Designing a minibinder against a RelE/ParE family toxin

How do you grip a surface where greasy and polar side chains sit side by side? This site, on a type II toxin-antitoxin system RelE/ParE family toxin from Pasteurellaceae, is largely helical and mixes leucines, isoleucines and aromatic rings with histidines, serine, glutamines and charged residues. A binder has to cover the hydrocarbon while finding partners for any polar groups it takes out of water.

The target sequence is: MWKITFYETLSGHCPIAHFIDGLSPKLHAKALHDISLLQDFGNQLGMPYSRAMGNGLFELRISQSNNAVRIFYFFMRDEQIILTNGFIKKTEKTPTTELKKALVYKQDYEQRLNNELQRI

The starting binder, 63 residues with three helices at the interface, is: MFDWTEFFQEFRAPLRELRRRASSGRRYSSYESYGAVSLEDYYELYRAVKARYERRRRRRRRR

Every structure and binding outcome here is a computational prediction, with nothing measured.

1. Q: Binder S29 sits in a loop and has no lasting contact with the target. Would the S29P mutant bind less well than the starting design? A: No, it is predicted to bind about as well. The proline finds no steady partner either, and binder Y31 loses touch with target L45. Stiffening this loop seems to offer little by itself, so the starting design stays.

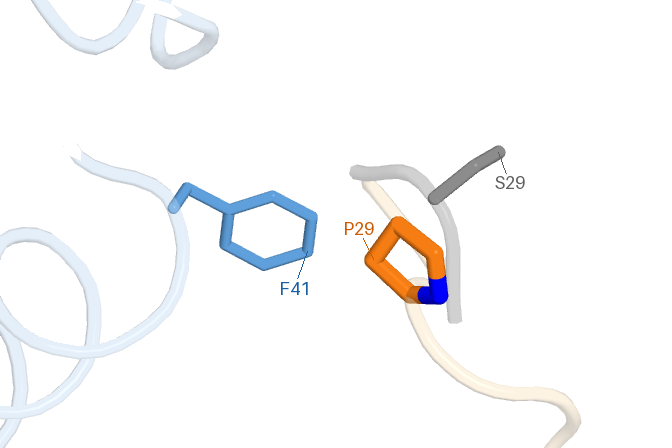
S29P near target F41, with the old binder overlaid on the new pose, the old side chain in gray, the new one in orange and target residues in blue. These views use one predicted model apiece and draw its polar contacts as dashes; some don't hold up in repeat predictions, and the text doesn't count them.

2. Q: Binder F8, on helix 1, rests against target I4, F6, I35 and Q39, while binder loop residues R26 and Y28 have no regular partners. What is the impact of F8Y/R26A/Y28A on binding strength? A: Predicted strength is essentially unaffected. Y8 keeps the hydrophobic contacts and hydrogen-bonds to target Q39, and both alanines stay clear. Binder R12 and Y46 also gain polar contacts, so the contacts alone do not explain the tie. The edits are dropped.

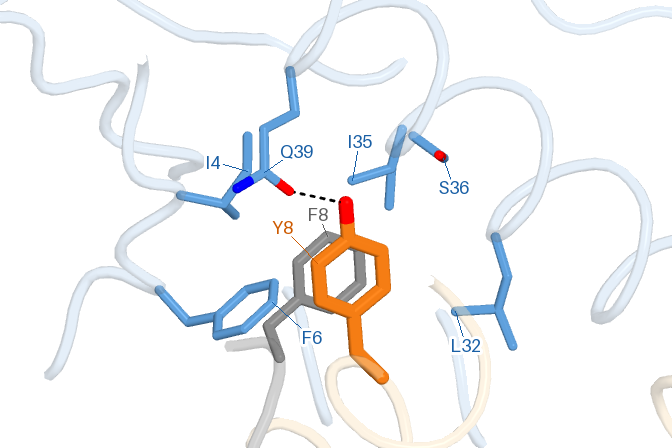
F8Y among target I4, F6, L32, I35, S36 and Q39.

3. Q: On binder helix 2, Y31 lies against target L37, F41, L45 and Y49, and G35 makes no sustained contact. What would you expect from Y31L/G35E? A: Expect stronger binding, probably. L31 covers the same patch apart from target L45, and E35 grazes target Y49. Leucine may fit more comfortably, or replacing glycine may steady the helix, but this mutant cannot separate the two. Both edits are carried forward.

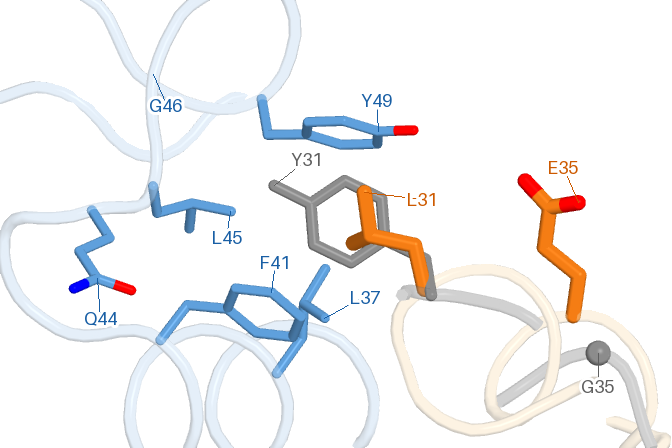
Y31L/G35E with target L37, F41, L45 and Y49.

4. Q: Binder F8 now sits against target I4, F6, L32 and I35, and binder E35 brushes target Y49. On helix 3, binder Y43 touches target H28 and A29, hydrogen-bonding to the histidine. Does F8Y/E35I/Y43V retain less affinity than the best design so far? A: Yes, it is predicted to retain less, and no reliable bound arrangement emerges. F8Y is tolerated in mutant 2, so suspicion falls on isoleucine and valine, whose branching near the backbone suits helices less well. Nothing is kept.

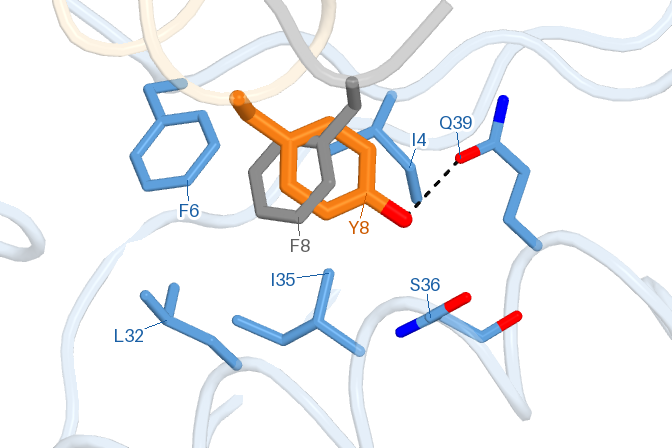
The F8Y edit of this mutant, beside target I4, F6, L32, I35 and Q39.

5. Q: Binder loop residue S30 skims target F41, binder L31 covers target L37, F41 and Y49, and binder Y43 meets target H28 and A29. What is the expected outcome of S30N/L31V/Y43F? A: Probably diminished binding. The modelled placement is too uncertain to read contacts from. Valine has less reach than leucine, and phenylalanine lacks the hydroxyl for bonding to target H28, but any of the edits could be responsible. All are set aside.

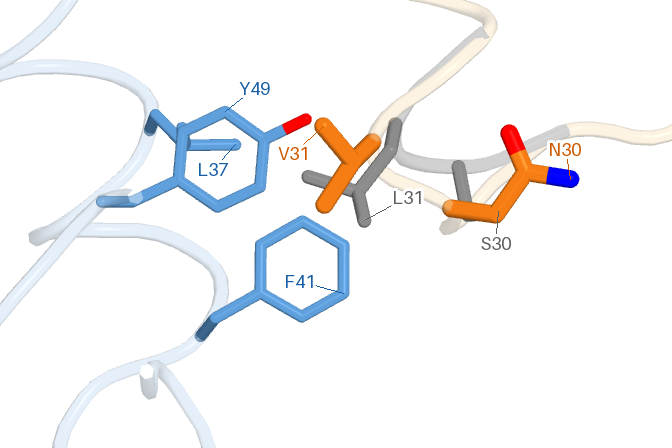
S30N/L31V next to target L37, F41 and Y49.

6. Q: On binder helix 1, W4 leans on target F6 and L15 just reaches target S36, while binder L31 still covers target L37, F41 and Y49. Does W4F/L15I/L31F make the binder less effective? A: Yes, less effective in the prediction, with no trustworthy pose. Every edit preserves hydrophobic character, which suggests that shape matters at one or more of these positions. The best design so far is unchanged.

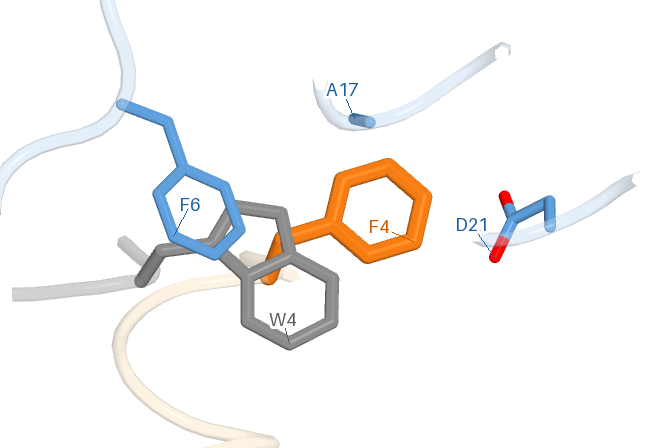
W4F with target F6, A17 and D21.

7. Q: Binder Y34, on helix 2, lies across target H33, S36, L37 and D40, with hydrogen bonds to H33 and the backbone of S36. Would Y34G bind less well than the best design so far? A: Yes, it is predicted to bind less well. Glycine keeps only a faint contact with target H33, and the binder shifts, bringing its R19 against target H33, S36 and L37. That apparently cannot replace the ring, and glycine may also loosen the helix. Y34 stays.

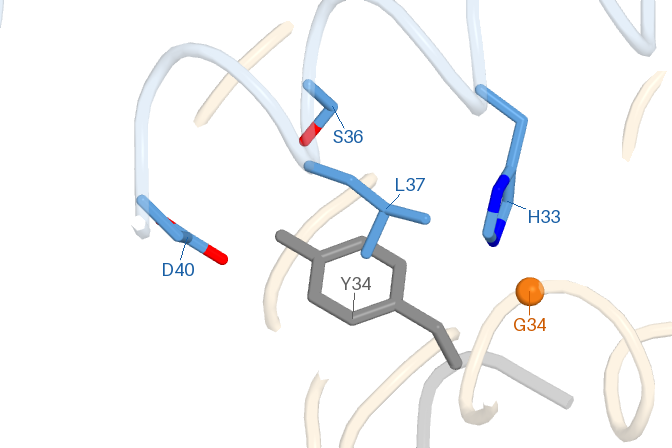
Y34G against target H33, S36, L37 and D40.

8. Q: Binder R12, on helix 1, rests on target Q39. How does R12E affect binding strength? A: Computed binding strength decreases. E12 still touches target Q39 and adds target M1, so lost packing is an unlikely cause. More plausibly, the new negative charge is unwelcome near target D40. The arginine is retained.

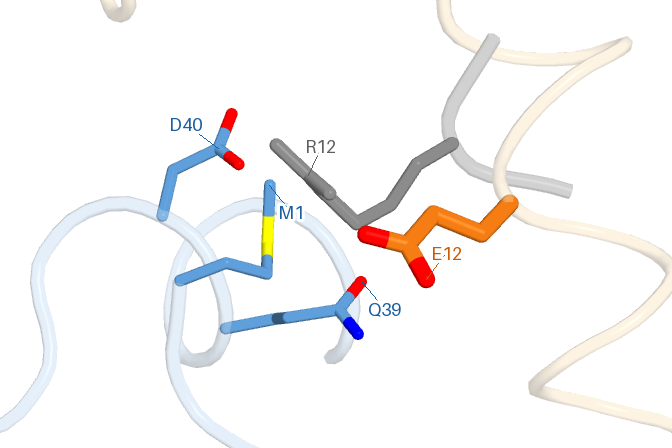
R12E near target M1, Q39 and D40.

9. Q: Binder W4, near the start of helix 1, contacts target F6. What would you expect from W4E? A: Expect stronger binding, probably. E4 lies along target F6, A17 and I20 and hydrogen-bonds to target H28, despite the like charge of target D21 nearby. Binder R12 gains a hydrogen bond to target Q39 and binder R16 a salt bridge to target D40, though some aromatic packing is lost elsewhere. Glutamate may suit this spot because its stem can pack while its tip pairs with histidine. W4E is carried forward.

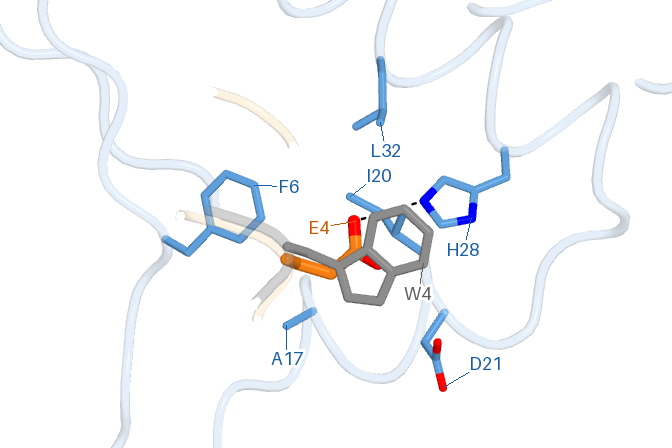
W4E among target F6, A17, I20, D21 and H28, with the old binder overlaid on the new pose.

10. Q: Binder L39, on helix 3, sits against target Q64. Does L39E retain less affinity than the best design so far? A: No, it is predicted to hold more. E39 hydrogen-bonds to target Q64, whose amide probably prefers a polar partner. Other contacts adjust too: binder F7 reaches target H28 and binder Y34 reaches target Y49, while binder L31 leaves target L37. The edit is kept.

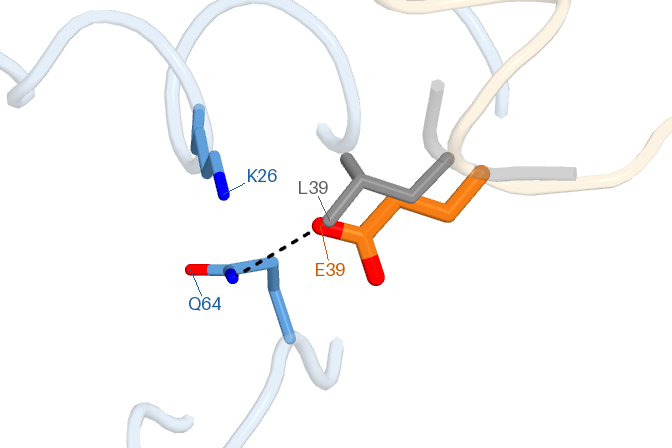
L39E beside target K26 and Q64.

11. Q: Binder E35, on helix 2, makes only glancing contact with target Y49. What is the expected outcome of E35R? A: Probably unchanged binding. R35 has no steady partner in the model, and binder Y34 loses touch with target Y49. Tolerance of a charge reversal suggests that this position mostly faces water. E35 remains.

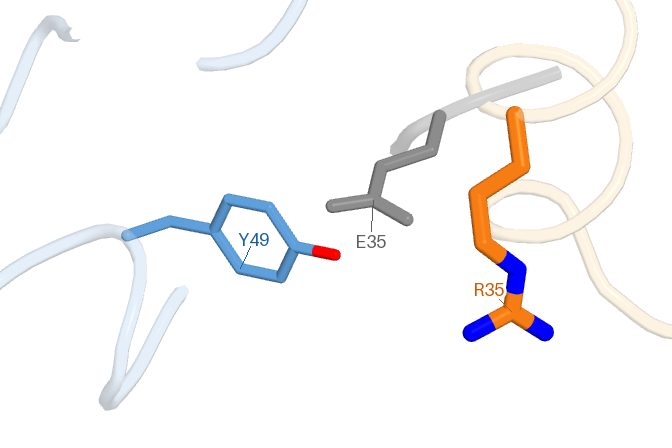
E35R with target Y49.

12. Q: Binder Y46, on helix 3, nestles against target P25, H28 and A29 and hydrogen-bonds to the histidine. Does Y46L make the binder less effective? A: Yes, it is predicted to be far less effective. Leucine still touches target H28 and A29 but gives up P25 and the hydrogen bond. Binder F7 also leaves target H28, and binder R12 loses its hydrogen bonds to target S36. Tyrosine's reach and hydroxyl may help seat the whole binder. Y46 stays.

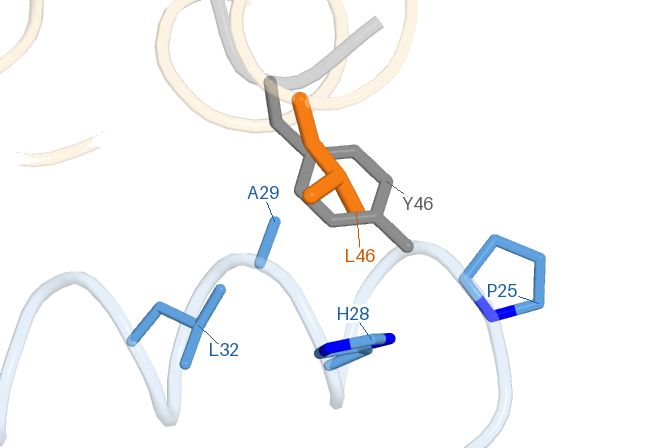
Y46L against target P25, H28, A29 and L32.

13. Q: Binder S30, in the loop before helix 2, lightly brushes target F41. What is the impact of S30T on binding strength? A: Modelled strength is about the same. Threonine makes the same marginal contact, and binder Y43 slips off target A29. The added methyl group seems to find little to cover, and the edit is not adopted.

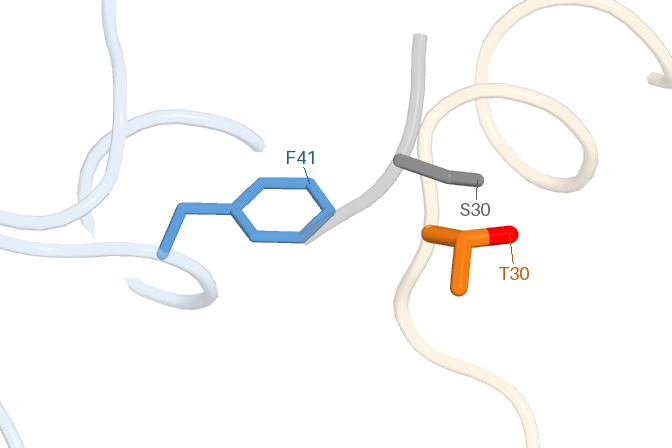
S30T next to target F41.

14. Q: Binder R12 now hydrogen-bonds to target S36 and Q39 and forms a salt bridge with target D40. Binder L31 touches target Y49, and binder E39 bonds to target Q64. What would you expect from R12L/L31T/E39L? A: Expect much weaker binding. L12 merely rests on target S36, L39 hardly reaches target K26 and Q64, and T31 contacts target L37, F41 and Y49. New hydrogen bonds from binder R16, R19 and Y34 do not compensate. Losing the polar links at binder positions 12 and 39 is a likely cause, in line with mutants 8 and 10, though threonine may contribute. None is kept.

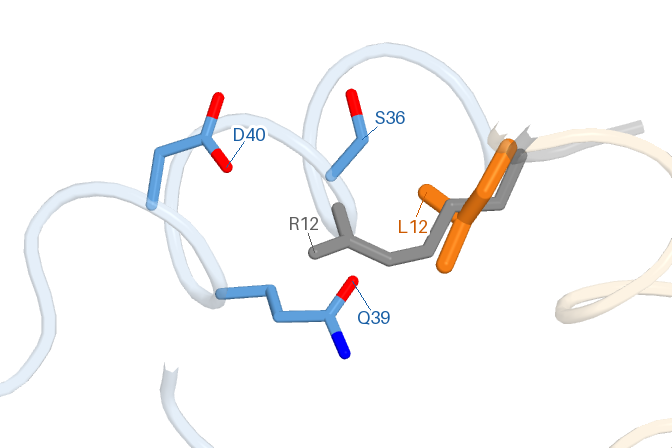
R12L with target S36, Q39 and D40.

15. Q: Binder T5, on helix 1, grazes target F6, binder F8 sits against target I4, L32, I35 and S36, and binder S29 skims target F41. Does T5A/F8Y/S29P retain less affinity than the best design so far? A: No, its predicted affinity is higher. A5 settles on target F6 and P29 on target D40. Y8 keeps the ring's contacts and hydrogen-bonds to target Q39 and the backbone of target I35 and S36, while binder Y34 gains bonds to target S36. F8Y and S29P bring no gain in earlier mutants, so the benefit may come from T5A, the combination or the changed surroundings. All three are carried forward.

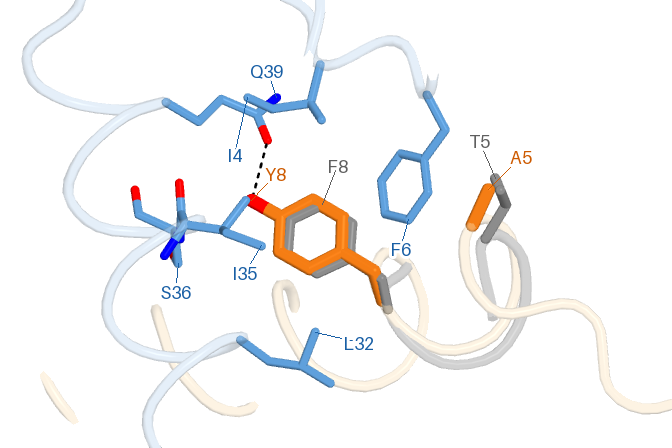
T5A/F8Y among target I4, F6, L32, I35, S36 and Q39.

16. Q: Binder E4 touches target F6, A17, I20 and H28, hydrogen-bonds to the histidine and sits close to the acidic target D21. What is the expected outcome of E4F? A: Probably diminished binding. In the model, F4 covers target F6, A17, I20 and L32, and binder Y8, R19 and Y46 gain contacts, but the link from position 4 to target H28 is gone. As in mutant 9, that polar pairing seems worth more than an aromatic ring. E4 stays.

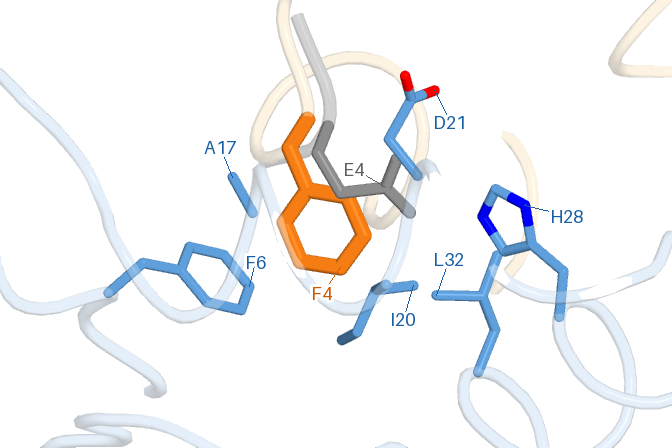
E4F among target F6, A17, I20, D21, H28 and L32.

The overall best is mutant 15, which carries W4E/T5A/F8Y/S29P/Y31L/G35E/L39E. It is predicted to bind far better than the starting design, with a confidently modelled interface.

Its sequence is: MFDEAEFYQEFRAPLRELRRRASSGRRYPSLESYEAVSEEDYYELYRAVKARYERRRRRRRRR

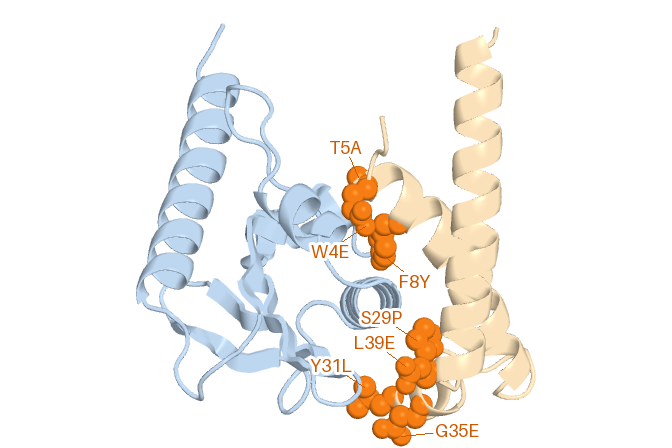
The whole final complex, with the target in pale blue, the binder in pale orange and side chains that differ from the start as orange spheres.

So what does this target want? The predictions favor side chains that pack and hydrogen-bond at once. On the binder, that means tyrosine at 46 for target P25, H28 and A29, tyrosine at 34 across target H33, S36, L37 and D40, and glutamate at 4 to reach target H28. They also favor arginine at binder position 12, facing target S36, Q39 and D40, and glutamate at 39 for target Q64.

The evidence is softer where edits come in groups, but the favored design has an aromatic ring at binder position 8 against target I4, L32 and I35, a small residue at 5, and leucine at 31 on target L37, F41 and Y49. Binder positions 29, 30 and 35 each tolerate a substitution with little predicted effect. The predictions argue against removing the rings at 34 or 46, putting an acid at 12, or trading the glutamates at 4 and 39 for greasy side chains that leave their polar partners unmatched.